# Point mutations in a minibinder against a YhcH/YjgK/YiaL family protein

A surface that intersperses acidic and basic side chains with small nonpolar patches poses a chemical problem: a binder must cover the patches without stranding charges or crowding like ones together. The site examined here, on a YhcH/YjgK/YiaL family protein from Negativicutes, was such a surface.

Target sequence: MILGHVDNLEQEGKFLPPALVKGLQYLKNNRFSEMSPGRYDIDGDALYAMVSEYETKPKAEKKPETHAVYADIQYIAAGEEVIGFGVRTAAMVVTEDRLKEKDVVFYAAVEKETEIKLSAGMYAVFFPWDVHRPGCEAGTKSTVRKVVLKVKMSQLG

Starting 64-residue minibinder: QPFPPIEERAELLRAEYAKAKAAGKATRDELRAKLYEILGDVTDSADEDFAESVLERVFREAAQ

Backbone model:
Amino acid sequence: MILGHVDNLEQEGKFLPPALVKGLQYLKNNRFSEMSPGRYDIDGDALYAMVSEYETKPKAEKKPETHAVYADIQYIAAGEEVIGFGVRTAAMVVTEDRLKEKDVVFYAAVEKETEIKLSAGMYAVFFPWDVHRPGCEAGTKSTVRKVVLKVKMSQLG
Amino acid sequence: QPFPPIEERAELLRAEYAKAKAAGKATRDELRAKLYEILGDVTDSADEDFAESVLERVFREAAQ
Repeated sequence: MILGHVDNLEQEGKFLPPALVKGLQYLKNNRFSEMSPGRYDIDGDALYAMVSEYETKPKAEKKPETHAVYADIQYIAAGEEVIGFGVRTAAMVVTEDRLKEKDVVFYAAVEKETEIKLSAGMYAVFFPWDVHRPGCEAGTKSTVRKVVLKVKMSQLG
Repeated sequence: QPFPPIEERAELLRAEYAKAKAAGKATRDELRAKLYEILGDVTDSADEDFAESVLERVFREAAQ
């Protein structure tokens, strides 16, 4: 898992794979406040964005998840959100496996869950071994404009 | 397959909203259920966030 801010991309990018830097440059170079929610292709299925605007919910209403084909870059364009995080272990209980159809696995809980608070300009990278529970309230309900970049893992190696 | 653009999904939901309003049943929870039927396979958090974006647009437009 990587936590950063687009204002520091010049420094952070020196330590990141080119495909992640490409996605982070897209985030830095665009204004999302007036973009319609939906999918935007940056490099076909190798790199695409999903723009959404929604209200955060209590953590108990959100499900911990992982992906295998894609890494997530979760970026806050406006508002604030808590994302629950834990490193995946063999002991974690899978509740639903939709990996083949939808590139997602859900878990019952995240042991020793770390709460990561994100606000505008911040991003978090979740690799396939990073269990994440996005969309959680940061104290109270907040309207969030989120961009999730999907970076195909084959682009990172 | 990628999801269709938000405009197509919002159009379908507007039709359901108009029917529900005429019947006196235009609640957010009822329209969310209809939206999930329209979308079909809402699974990960990104799908849910997109669905909430569609719902928010339709309710915001109706509140004018």

All structures and outcomes were computed, with each verdict resting on a modelled interface rather than an experiment. Every variant was compared with the parent sequence, meaning the best design up to that point. Mutations were made only in the binder.

## F50N

F50N was predicted to be damaging. In the parent sequence, F50 in helix 3 lay against target P37 and G38, whereas the variant could not be placed reliably. A small polar amide was probably a poor substitute for an aromatic ring covering this patch.

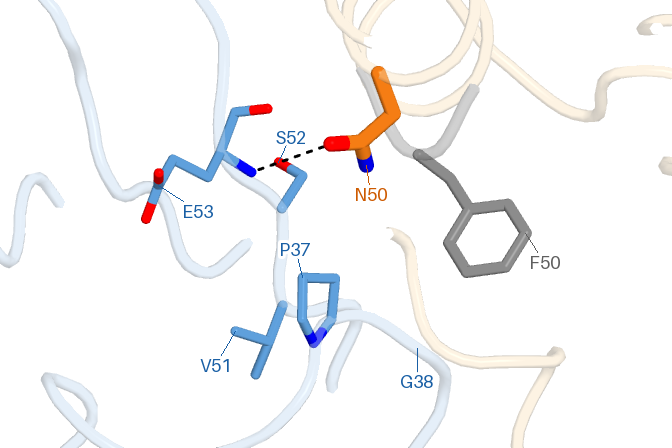
F50N, with the old side chain in gray, the new one in orange, and target residues including P37 and G38 in blue. Throughout, dashed lines are the polar contacts of just the one model drawn; only those that persist from model to model count as bonds in the text.

## F3M

F3M was predicted to be tolerated, and was not retained. Loop residue F3 had no consistent partner, while methionine reached target M50. This added nonpolar contact brought no evident benefit.

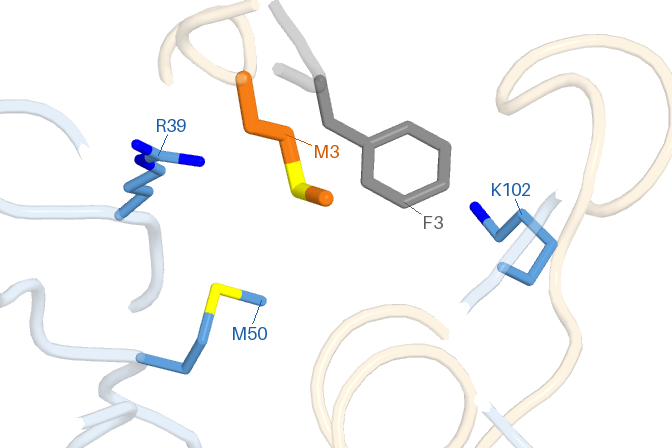
F3M beside target R39, M50 and K102.

## E7H

E7H scored level with the parent sequence, which was kept. E7 in helix 1 only grazed target S36, and histidine made no lasting contact. Packing between binder A46 and target M50 also disappeared, apparently at little cost.

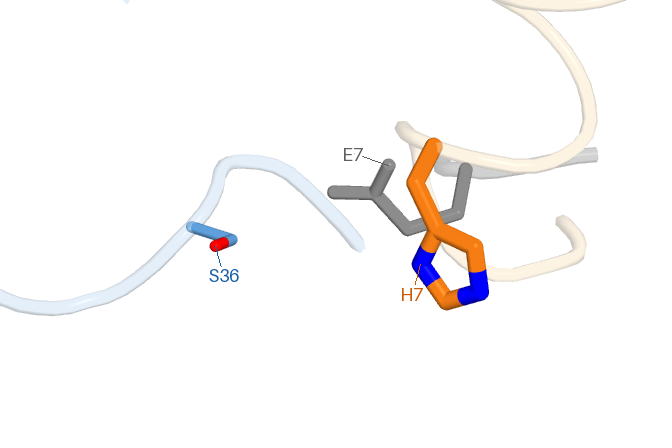
E7H with target S36.

## S53Y

S53Y gave a predicted loss. S53 in helix 3 rested against target P37 and hydrogen-bonded to the backbone of target E53. With tyrosine, no dependable binding mode emerged, suggesting that the ring could not fit where the short hydroxyl side chain had sat.

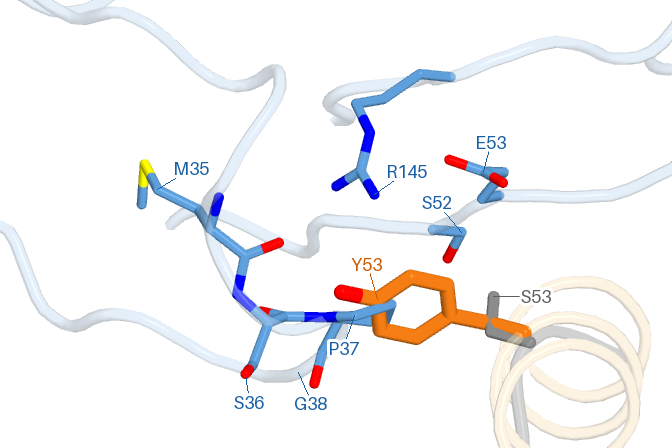
S53Y superimposed on the parent pose, with target residues including P37, S52 and E53.

## P2A

P2A left the ranking essentially unchanged and was not adopted. Alanine packed against target R39 as the loop proline had, so the ring appeared dispensable. Binder A46 again lost contact with target M50.

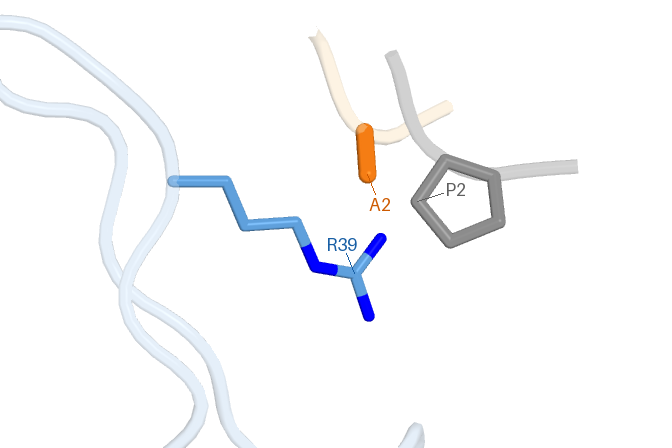
P2A next to target R39.

## D49A

D49A was predicted to be neutral, so aspartate stayed. Alanine preserved this helix 3 position's packing against target Y54 but gave up the salt bridge to target K146, and binder A46 lost contact with target M50. The ion pair seemed to contribute little, perhaps because desolvating the charges offset their attraction.

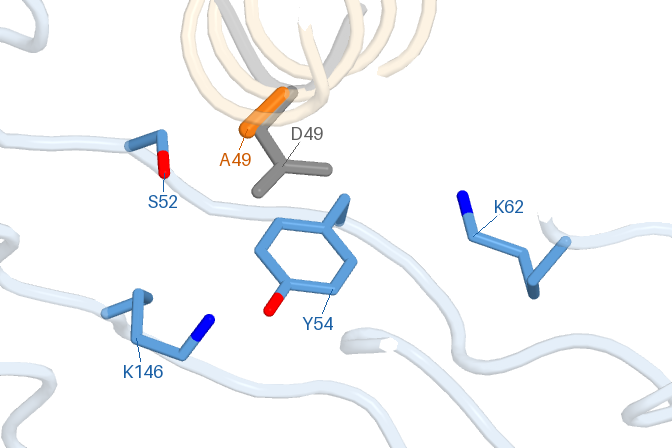
D49A among target S52, Y54, K62 and K146.

## E56L

E56L was predicted to be advantageous and entered the parent sequence. E56 in helix 3 had no stable contact, whereas leucine packed against target E53. Salt bridges also formed from binder R28 to target E55 and from binder E52 to target K57. Replacing a carboxylate near target glutamates with a nonpolar group may have let the helix settle more closely.

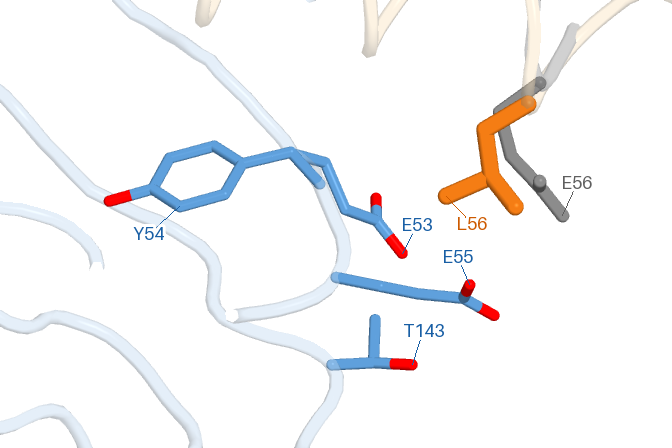
E56L with target E53, Y54, E55 and T143.

## I6H

I6H ranked lower than the parent sequence. I6 in helix 1 leaned on target P37, but histidine held no persistent contact. The more polar imidazole was presumably less suited to the hydrocarbon ring of proline.

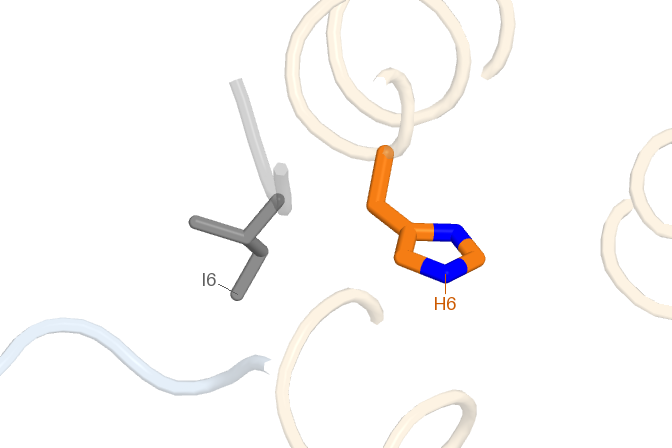
I6H, with the parent binder superimposed on the variant's pose and no target residue near enough to draw.

## S53H

S53H produced a large predicted loss. The variant had no trustworthy placement, leaving nothing to compare with serine's packing on target P37 and hydrogen bond to the target E53 backbone. Histidine can also form hydrogen bonds, so its bulk was the likelier obstacle, as with tyrosine.

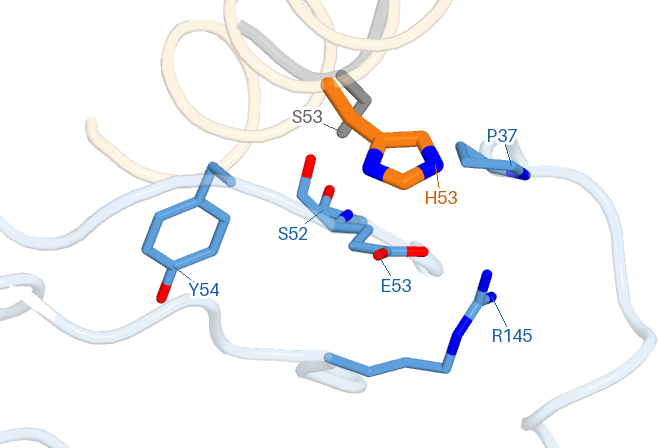
S53H overlaid on the parent pose, with target residues including P37, E53 and R145.

## I6E

I6E was expected to hurt. Glutamate still touched target P37, and binder S53 gained a backbone-to-backbone hydrogen bond with target E53, but binder D47 lost its salt bridge to target K102. Together with I6H, this suggested that the side chain meeting the proline needed to be nonpolar.

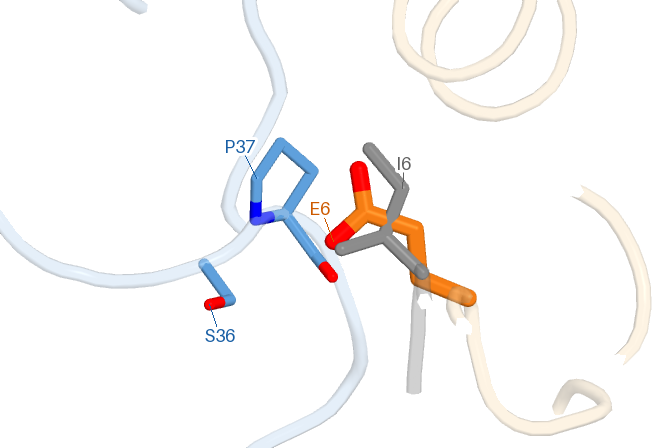
I6E beside target S36 and P37.

## D44L

D44L scored far below the parent sequence. Loop residue D44 had packed against target H67 and V104 and paired with target K150, despite lying near the like charge of target E65. Leucine instead contacted target K102 and V104.

The surrounding contacts shifted as well. Binder F3 reached target G38, while binder T43 gained a hydrogen bond to target R98 and packing against target F106. However, binder D41 lost its backbone hydrogen bond to target K102, and binder S45 lost both its backbone hydrogen bond to target E65 and its contact with target P134. Accommodating leucine probably distorted the loop.

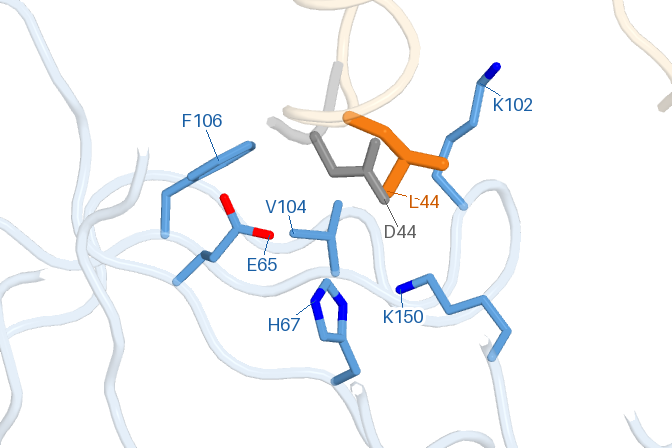
D44L among target E65, H67, K102, V104, F106 and K150.

## D49F

D49F was predicted to be tolerated but was not carried forward. Phenylalanine traded the salt bridge with target K146 for broader packing across target Y54, P134 and G135, and binder S53 gained a backbone-to-backbone hydrogen bond with target E53. As with alanine, the position appeared permissive.

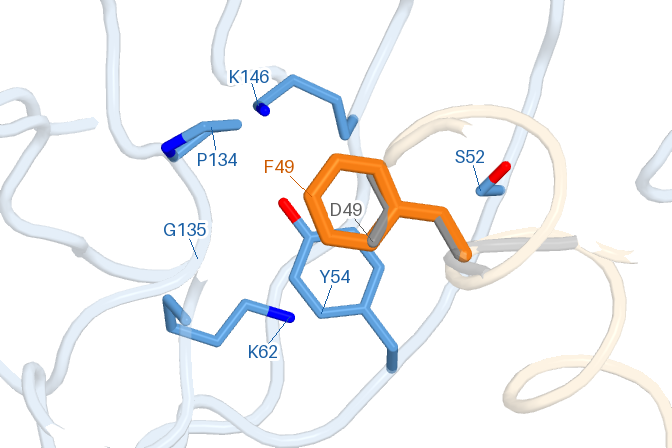
D49F with target residues including Y54, P134, G135 and K146.

## S53M

S53M was predicted to be severely damaging. Whereas serine had nestled against target P37 and the target E53 backbone, the methionine variant could not be positioned with confidence. Even a flexible side chain seemed too large, although loss of the serine hydroxyl may also have mattered.

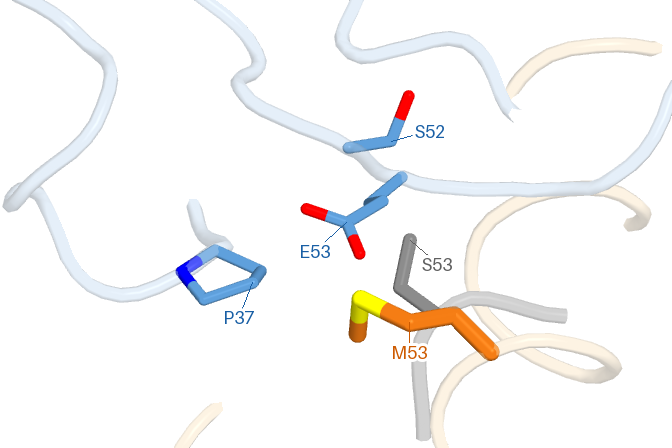
S53M near target P37, S52 and E53.

## I6F

I6F ranked higher and joined E56L in the parent sequence. Phenylalanine kept isoleucine's contact with target P37 and extended to target S36, while binder L56 gained packing against target E55. A broad nonpolar ring plausibly covered the proline more fully, without the polarity of histidine or glutamate.

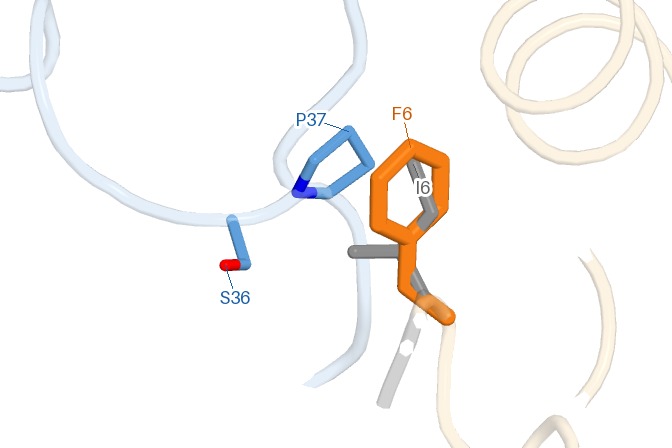
I6F with target S36 and P37.

## D44G

D44G gave a predicted gain and was retained. Glycine only brushed target E65, V104 and F106, giving up the salt bridge to target K150 but removing the repulsion with target E65. Binder T43 gained a hydrogen bond to target R98. Leucine had also removed the charge and permitted that bond, so glycine's advantage probably depended on its small size or backbone freedom.

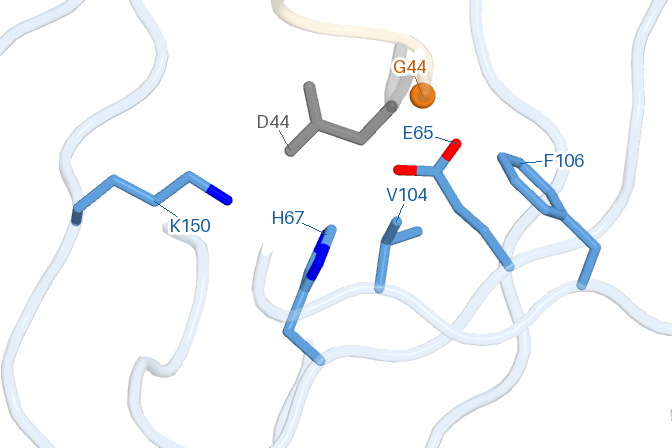
D44G among target E65, H67, V104, F106 and K150.

## R9S

R9S was expected to help and was incorporated into the parent sequence. Neither residue at this helix 1 position engaged the target consistently, and the salt bridge from binder R28 to target E55 was lost. The contacts did not explain the gain.

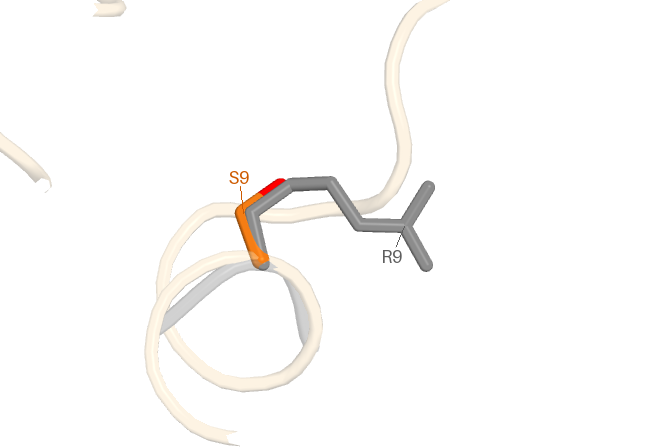
R9S, with no target residue close enough to be shown.

## R32Y

R32Y scored below the parent sequence. R32 in helix 2 sat near the like charge of target K57, which tyrosine merely skimmed. Relieving that apparent repulsion did not pay, and the contacts offered no clear reason for the loss.

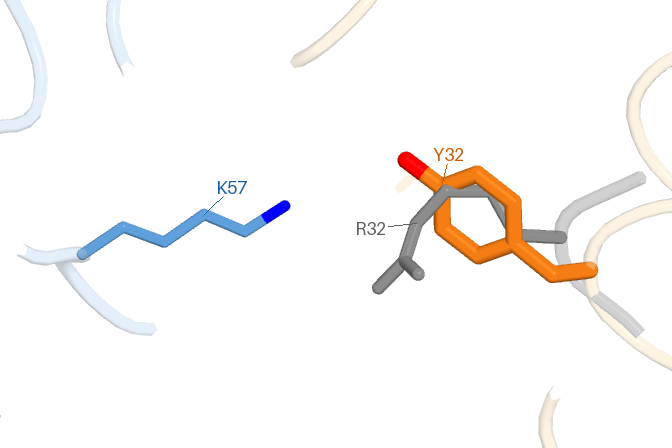
R32Y beside target K57.

## I6F/R9S/D44G/E56L

The best design overall combined I6F/R9S/D44G/E56L. It ranked far above the starting sequence, and its interface was predicted with confidence.

Final sequence: QPFPPFEESAELLRAEYAKAKAAGKATRDELRAKLYEILGDVTGSADEDFAESVLLRVFREAAQ

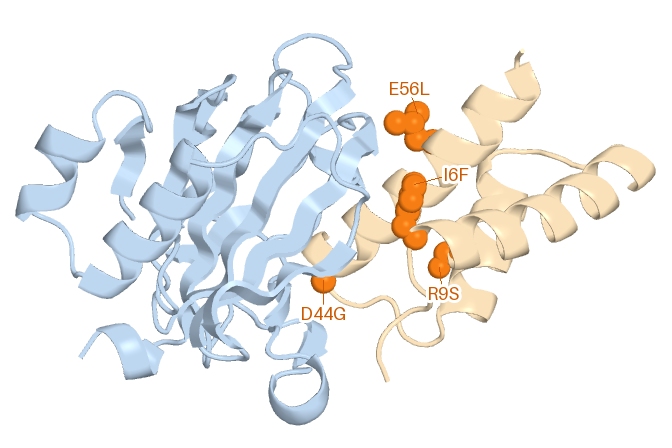
The final complex, with the target in pale blue, the binder in pale orange and the side chains of I6F/R9S/D44G/E56L as orange spheres.

The predictions favored nonpolar cover for target P37, supplied by binder F6 and F50, alongside a small S53 that hydrogen-bonded to the target backbone. They also preferred leucine at binder position 56, against target E53 and E55, and glycine at loop position 44. On either side of that glycine, binder T43 and S45 hydrogen-bonded to target R98 and E65, respectively. Binder S9 and R32 were preferred over the alternatives tried, for reasons that remained unclear.

Binder D41, D47, E48, E52 and R60 paired with target R98, K102, K62, K57 and E53, respectively, although none of these positions was mutated. Binder positions 2, 3, 7 and 49 accepted the substitutions tried, so not every visible contact was needed. The predictions argued against polar side chains at binder positions 6 and 50, leucine at 44, and bulky replacements for serine at 53.